# Fitting a helical minibinder to a DUF1440 protein

A surface that is both greasy and charged poses a chemical problem: a binder must cover the nonpolar patches without stripping water from charges it cannot pair. The target here, a DUF1440 domain-containing protein from Rhodobacterales, presented such a surface, with helices rich in leucine, valine and alanine next to arginine and aspartate side chains.

Target sequence: MMVKGWPETEELGQRQGDGTGATLLKGTLAGLAATVALDRLDWFMWDHLDPATRERTRSVRPDGLDPGHVIARKVAQAMGTDIEPRGPDNQSPAGVAVHAAMGLAPALAYAALRDRVPAMTAGRGTLFGLGLFLMQDEGLNTLTGLGARPQDYPWQAHARGLIAHLVYGAVLEATMRALDGPPGERRDA

Starting binder, 67 residues: MSPEEKKARLEDIELRFELTDEMEEGGLDIVSKMPGSAREEAEDIVRAVFAITRAFQSAERAEVRAA

Here is the predicted structure of the unmutated complex.
């Protein structure tokens, strides 16, 4: 009788073996990729709206600012200064940095929890993106003054937000999967 | 569009895309030090993020210049 060895324990524990440092780095990269994808898609959709819809959206935003820039303004004012938004879209470097941080924080939570809570990866990450969109639009933005009430926005603003966050979640999971890849399937040139 | 208006619009587009060559170089430097099993994928992700950003920025600039 030939006795074949059991599967190697290293292979069985592959996804359980990441240390805190590896998890943080993977989450940072995945969060960067997801935030950039969200941002590019949202600007694309914004640029292809009719001008009246853009103006309606801007007119209901607090101070004409998106939530990242509202946070940046609040932080600056607490420090005794202000941001200086420029151009028709009211952008500033501080607000862009806060937007990146807003994309990074949920990604780090995702990276830290996705192996322990597999349901977080449902829809290949799109469930997480949907949940993040609903939580921000239905709760935190209104409660904290980062945005107007959901019913004050034209429907296109909600559609952009939903689509952008579904893409965020999908890219987040796709990037995490790429970084987790099994040894025998690496993308070698 | 006047030359001053084009300049202002190009500056606004630059604010959307604050991913710089220095950031790409820094990102590649950081990920080049990762354990080997994920390093190539991480480098590819950094390069893809910056390449996509440059492509959008280039297209937007071309539209402004043609206006």
């Amino acid at each position: 009788m030939m006795v074949k060895g059991w599967p190697e324990t290293e292979e069985l524990g592959q996804r359980q073996g990441d240390g805190t440092g590896a998890t943080l780095l993977k989450g940072t990269l995945a969060g960067l990729a997801a935030t950039v994808a969200l941002d590019r898609l949202d600007w694309f959709m914004w640029d292809h709206l009719d001008p009246a819809t853009r103006e309606r959206t801007r007119s209901v935003r607090p101070d004409g600012l998106d939530p990242g820039h509202v946070i940046a303004r609040k932080v600056a004012q607490a420090m005794g200064t202000d941001i200086e938004p420029r151009g028709p879209d009211n952008q500033s470097p501080a607000g862009v940095a806060v937007h990146a941080a807003m994309g990074l924080a949920p990604a780090l939570a995702y990276a830290a929890l996705r192996d322990r809570v597999p349901a977080m990866t449902a829809g290949r990450g799109t469930l997480f993106g949907l949940g993040l969109f609903l939580m921000q639009d239905e709760g935190l933005n209104t409660l904290t003054g980062l945005g107007a009430r959901p019913q004050d926005y034209p429907w296109q603003a909600h559609a952009r937000g939903l689509i952008a966050h579904l893409v965020y979640g999908a890219v987040l999971e796709a990037t995490m999967r790429a970084l987790d890849g099994p040894p025998g399937e690496r993308r070698d040139a | 569009m006047s030359p001053e208006e084009k300049k202002a619009r190009l500056e606004d587009i630059e604010l959307r895309f604050e991913l710089t060559d220095e950031m790409e170089e820094g990102g590649l430097d950081i990920v080049s030090k990762m354990p080997g099993s994920a390093r190539e994928e991480a480098e590819d992700i950094v390069r893809a993020v910056f390449a996509i950003t440059r492509a959008f920025q280039s297209a937007e600039r071309a539209e402004v210049r043609a206006a």

The binder's first helix placed D12, L15 and R16 near the target's 86–91 loop, with R16 also reaching target W43 and D47. Binder V31 and M34 lay against target L29 and L25, while I45, V49 and F56 in the second helix met the target's helices.

All structures and binding changes described here were computed, and none was observed experimentally. Each step was applied to, and compared with, the parent sequence, meaning the best design up to then.

## Step 1: V49T

V49T, in the binder's second helix, ranked higher. Valine had packed against target A33 and V36, whereas threonine kept only V36. Elsewhere, binder F56 gained target F44, and binder R16 lost its salt bridge to target D89. Threonine keeps valine's branched shape but swaps a methyl for a hydroxyl, so this position may prefer some polarity. T49 entered the parent sequence.

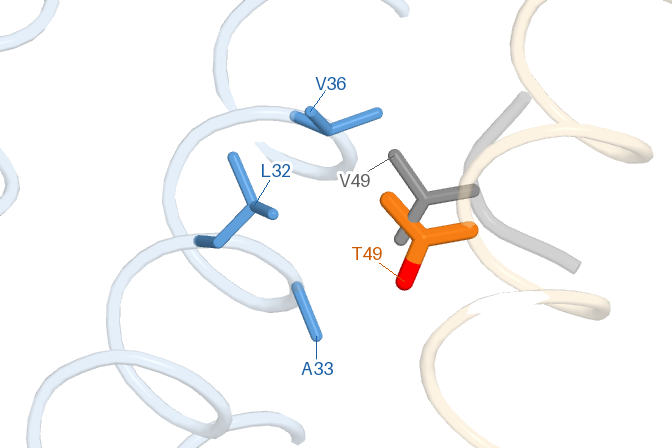
V49T beside target L32, A33 and V36, with the old side chain gray, the new one orange and target residues blue. These views use one predicted model apiece and draw its polar contacts as dashes; the text follows the consensus of the predictions, so the two can differ.

## Step 2: I52T

With I52T, predicted affinity fell sharply. Neither side chain at this second-helix position made a steady target contact, yet the binder adopted a different pose. The contacts offer no explanation, though isoleucine may have supported the binder's own fold.

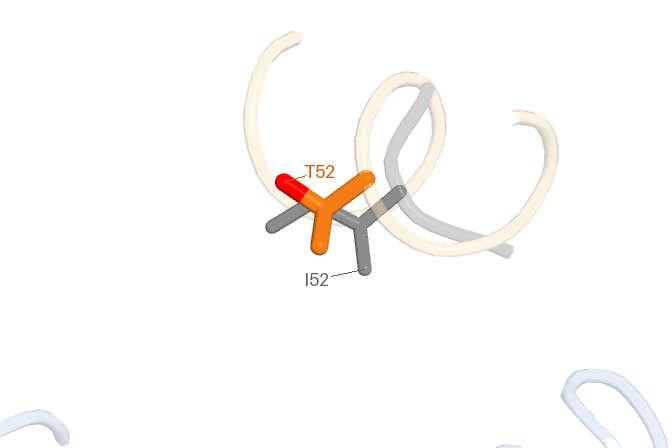
I52T, with the old binder laid onto the new pose and no target residue close enough to draw.

## Step 3: A38S

A38S left the ranking essentially unchanged. Alanine, early in the second helix, had only grazed target L179 and R186, and serine still brushed L179. An added hydroxyl probably mattered little at so peripheral a position. The parent sequence kept A38.

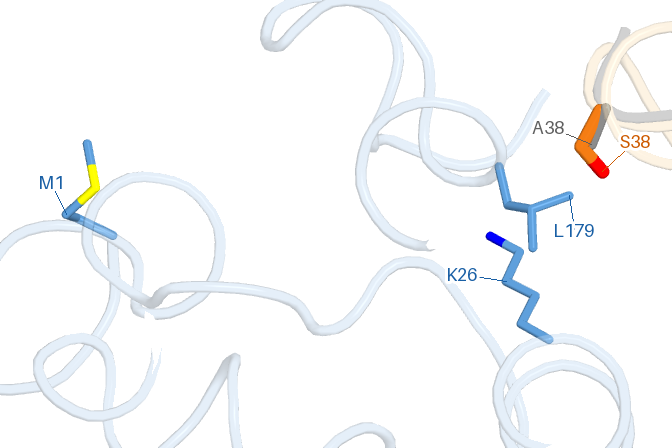
A38S with target M1, K26 and L179.

## Step 4: M34E and S37Y

M34E with S37Y came out far behind in the prediction, and no reliable pose emerged. M34, in the binder's connecting loop, had rested on target L25, while S37 had scarcely reached target R186. A charge against leucine or a bulky ring at the start of the second helix could each have been costly, but their effects could not be separated.

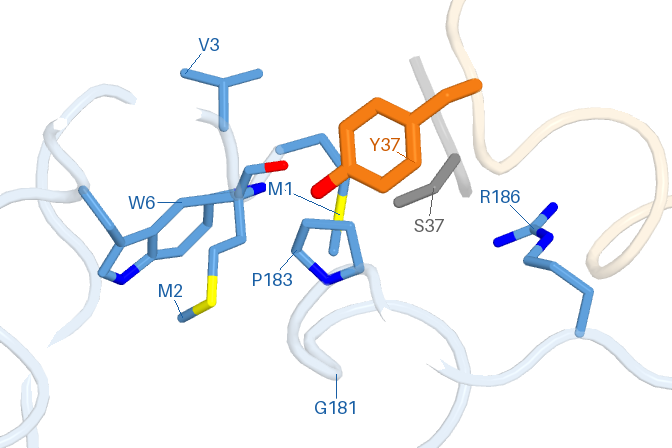
S37Y, with the variant laid onto the earlier pose, near target M1, M2, V3, W6, G181, P183 and R186.

## Step 5: F56M

The calculation strongly disfavored F56M. The phenylalanine had packed against target R40 and F44, and with methionine the binder could not be placed confidently. A flat aromatic ring can lie along an arginine or against another ring, which a flexible methionine probably imitated poorly.

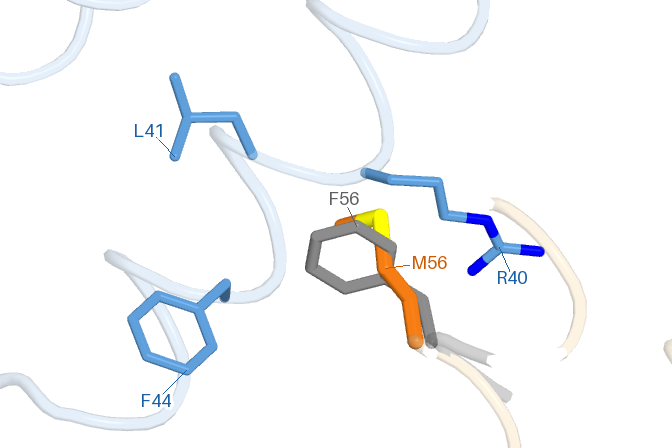
F56M, with the variant laid onto the earlier pose, beside target R40, L41 and F44.

## Step 6: M34L and E40P

Together, M34L and E40P were predicted to strengthen binding. Leucine retained methionine's contact with target L25 and added K26, whose long side chain is largely hydrocarbon. Binder position 40 had no steady target contact before or after, although proline near a helix start may stiffen the backbone.

The pose shifted. Binder R16 regained its salt bridge to target D89, and binder D12 moved against that aspartate despite their like charges. Binder F17 lost target V96 and a backbone hydrogen bond with target R40, and binder F56 lost target F44. Neither substitution could be credited alone, and both were carried forward.

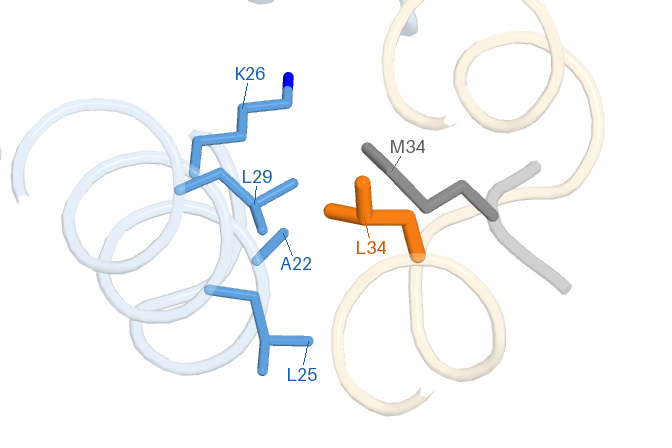
M34L with target A22, L25, K26 and L29.

## Step 7: I30V and E60K

The pair I30V and E60K ranked much lower and yielded no dependable pose. Binder I30, in the first helix, had covered target L25, T28 and L29, and valine is a carbon shorter. Binder E60, in the second, had sat near the like-charged target D47, making lysine look attractive on paper. Lost packing may have outweighed any electrostatic gain, or lysine may itself have been harmful.

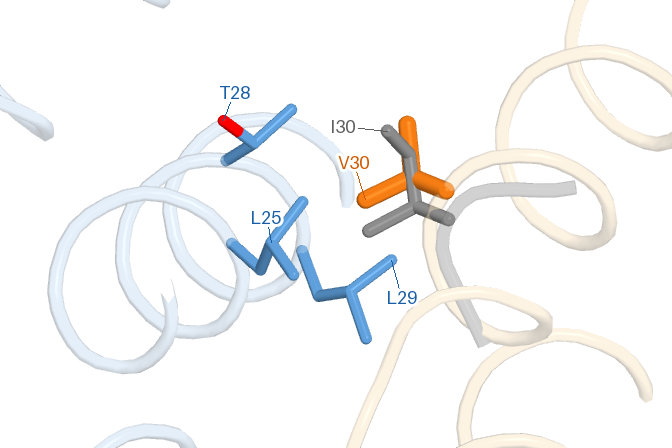
I30V, with the variant laid onto the earlier pose, beside target L25, T28 and L29.

## Step 8: E18R

Predicted affinity fell with E18R. The first-helix glutamate had leaned on target P93, whereas arginine found no steady partner and the binder sat differently. Reversing the charge near the loop bearing target R86 may have been unfavorable.

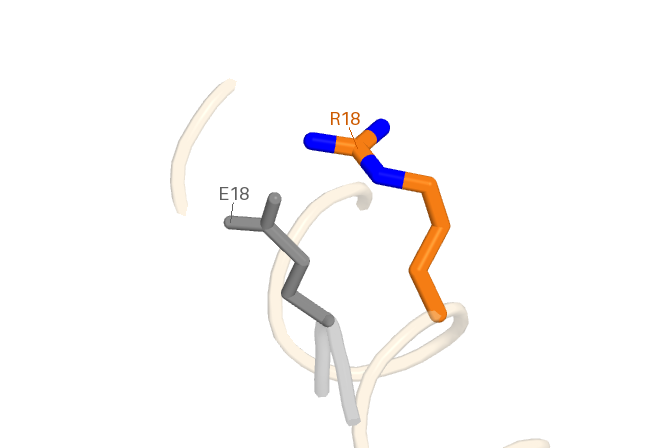
E18R, with the old binder laid onto the new pose and no target residue within drawing range.

## Step 9: A8V

A8V was heavily disfavored by the calculation, and the binder's placement became uncertain. Alanine had only skimmed target P88, so the contacts explain little. Valine's branching suits helices less well and may have disturbed the first helix.

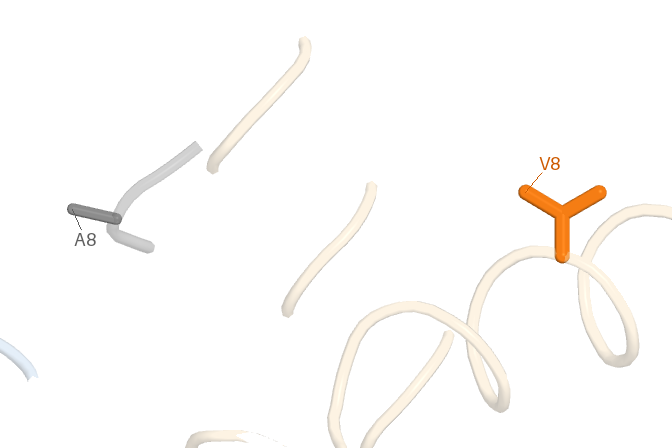
A8V, with the variant laid onto the earlier pose and no target residue near enough to show.

## Step 10: R16K and L19R

R16K combined with L19R was predicted to weaken binding greatly. Binder R16 had packed on target W43 and formed salt bridges with D47 and D89, while binder L19 had covered target V96 and A97. In a different pose, both new residues met target L143, and K16 hydrogen-bonded to the backbone of target T142. Lysine lacks arginine's broad, flat charged group, and arginine is a poor match for a nonpolar patch, so either change might have displaced the helix.

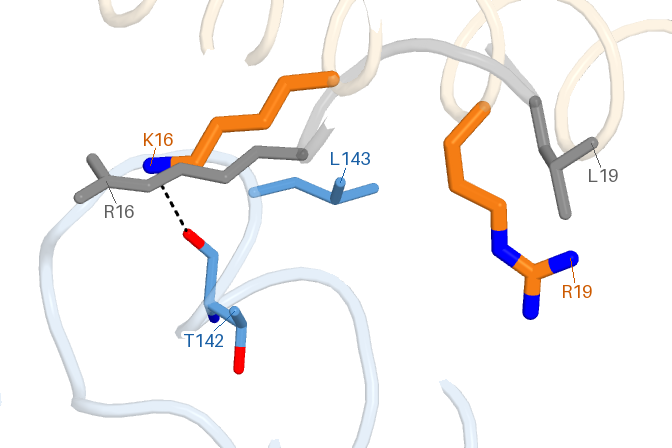
R16K and L19R, with the old binder laid onto the new pose, beside target T142 and L143.

## Step 11: F17D

F17D ranked far below the parent sequence. The first-helix phenylalanine had packed against target R40, and the aspartate variant had no trustworthy pose. Although aspartate can pair with arginine, the broad surface of the ring was apparently worth more.

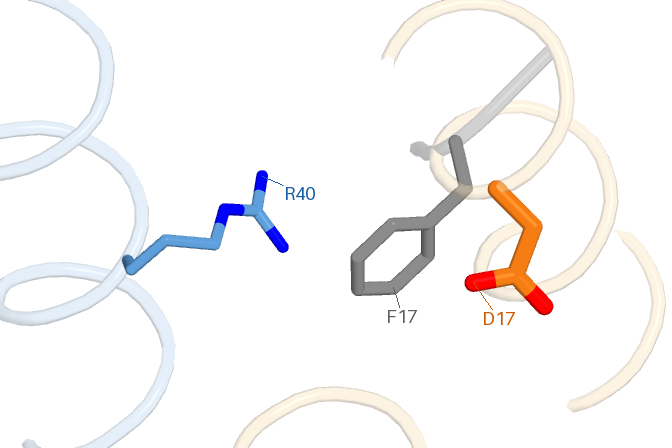
F17D with target R40.

## Step 12: R16G and L34R

Predicted affinity dropped steeply for R16G with L34R, and no convincing complex formed. Glycine removed the side chain that had engaged target W43, D47 and D89, and it tends to loosen helices. Arginine put a positive charge where leucine had met target L25 and the already positive K26. Either could account for the result.

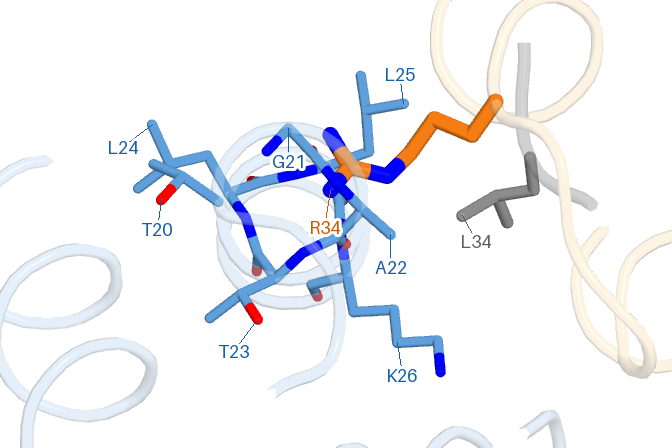
L34R, with the variant laid onto the earlier pose, beside target T20, G21, A22, T23, L24, L25 and K26.

## Step 13: E11W

The prediction put E11W far behind, without a reliable pose. The first-helix glutamate had formed a salt bridge with target R86. Tryptophan can stack on arginine, but here the lost charge pair or the added bulk seems to have dominated.

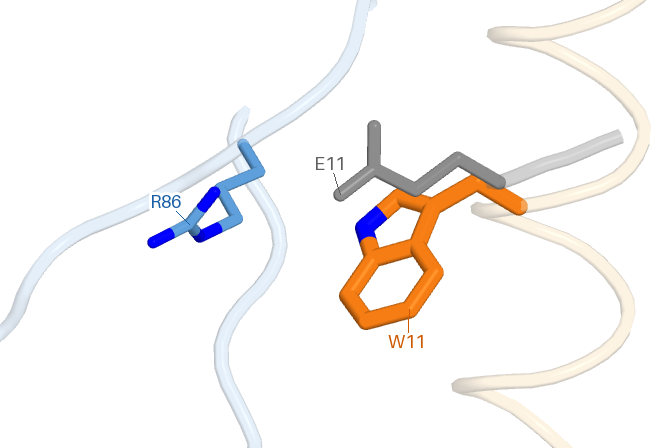
E11W with target R86.

## Step 14: K33A

K33A ranked much lower. Lysine, at the end of the first helix, had made only glancing contact with target L25. Alanine made no steady contact, and the binder took up another pose. So slight an interaction does not explain so large an effect.

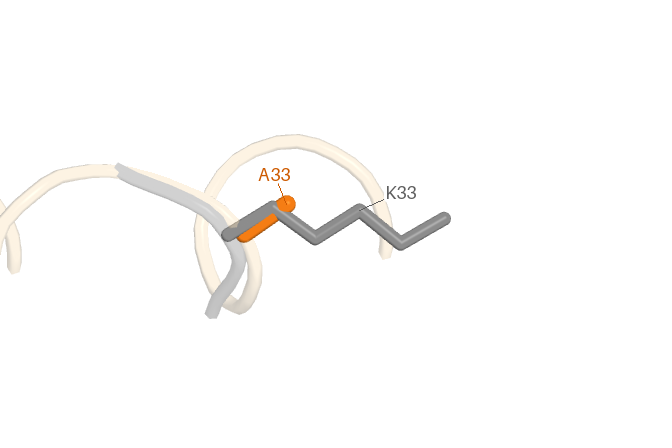
K33A, with the old binder laid onto the new pose and no target residue close enough to appear.

## Step 15: T49N

T49N came out about level in the prediction. Threonine had packed on target V36, whereas asparagine met target A33 and made a backbone hydrogen bond with target R40. As the pose shifted, binder E18 gained a salt bridge to target R86, but binder R16 lost its bridge to D89 and binder L15 left target Q91. These exchanges may have cancelled, consistent with position 49 accepting small polar residues. The parent sequence retained T49.

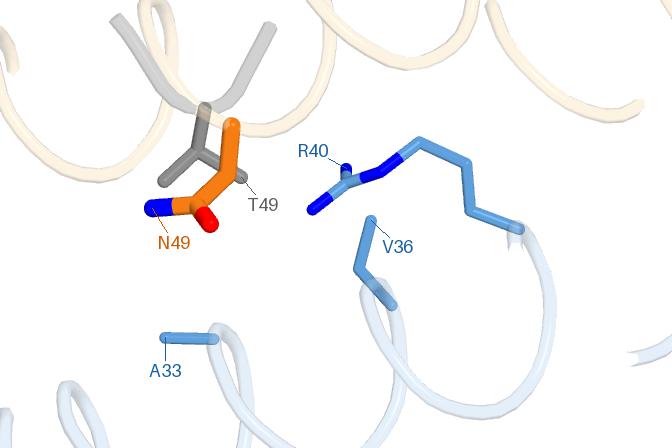
T49N with target A33, V36 and R40.

## Step 16: L19M

L19M was predicted to weaken binding considerably. Leucine had packed on target V96 and A97, but methionine went to target L32 and V36 in a shifted pose. Binder F17 gained target V36 and V96 while trading its packing on R40 for a backbone hydrogen bond, and binder E18 lost target P93. Leucine's branched shape, beyond its hydrophobicity, may have held the first helix in register.

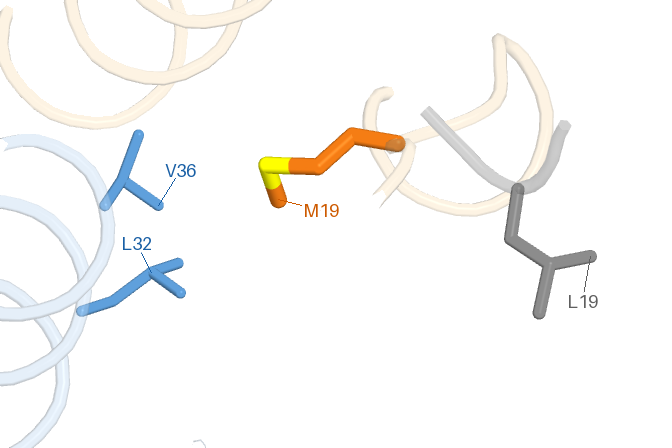
L19M, with the old binder laid onto the new pose, beside target L32 and V36.

## Step 17: G27L and T49V

G27L with the reversion T49V was strongly disfavored. Glycine, in the first helix, had lightly touched target L29 and L32, and leucine merely brushed L32. Valine added target L32 and A33 to threonine's V36 contact, but the pose shifted and binder D12 lost target P88 and D89. Valine had also trailed threonine in step 1, though leucine's bulk may have contributed here.

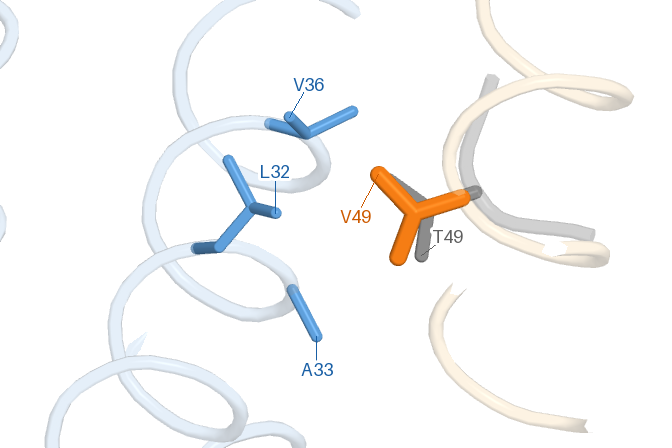
T49V with target L32, A33 and V36.

## Step 18: D12L

With D12L, predicted affinity fell a long way and no confident placement remained. Aspartate had packed against target P88 and D89, so leucine might have been expected to relieve a repulsion. Perhaps this polar loop edge suited a hydrophobic residue poorly, or D12 helped orient binder R16 one helical turn away.

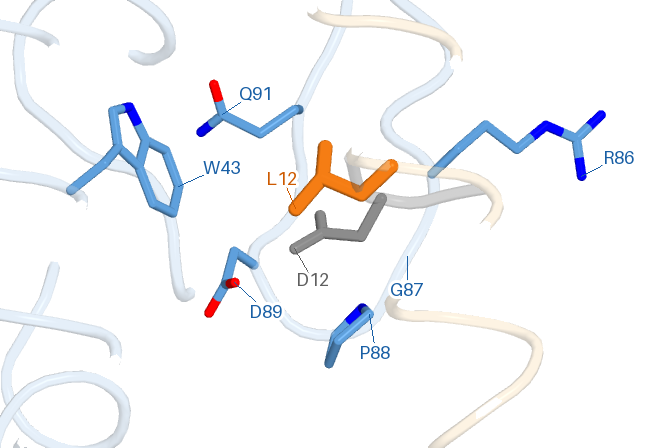
D12L with target W43, R86, G87, P88, D89 and Q91.

## The best design

The best design came from step 6 and carried M34L, E40P and V49T. It ranked far higher than the starting binder, and its interface was predicted with confidence.

Final sequence: MSPEEKKARLEDIELRFELTDEMEEGGLDIVSKLPGSARPEAEDIVRATFAITRAFQSAERAEVRAA

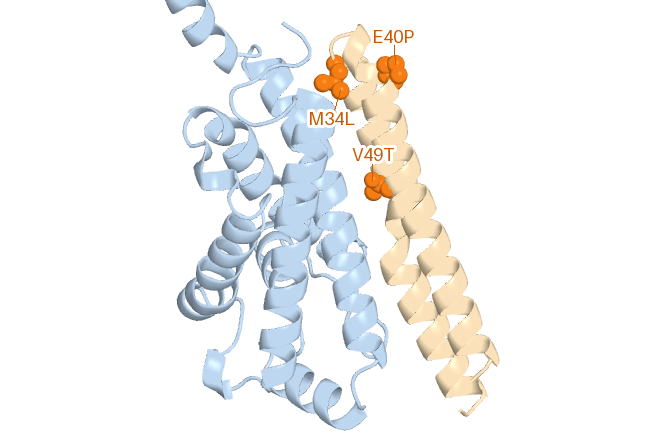
The whole final complex, with the target pale blue, the binder pale orange and side chains that differ from the start as orange spheres.

## What this target wants from a binder

At the target's charged end, the predictions favor an acidic binder residue at 11 for target R86, and keeping binder D12 and E18 beside target P88 and P93. Binder R16 linked target W43, D47 and D89, though it was only replaced in paired substitutions. Around target R40, the calculations favor aromatic rings at binder positions 17 and 56.

On the nonpolar surface, they favor leucine at binder 19 for target V96 and A97, and a small polar residue at 49 near target A33 and V36. Binder I30 and L34 covered the patch around target L25, and proline at 40 accompanied L34, but the evidence for these came from pairs. Binder L15, I45 and F50 also contributed packing and went untested.

The predictions argue against putting charges on the hydrophobic patches, treating methionine as interchangeable with leucine or phenylalanine, and removing an apparent charge repulsion on sight. They also favor preserving binder A8, K33 and I52, where substitutions were costly despite little or no contact with the target.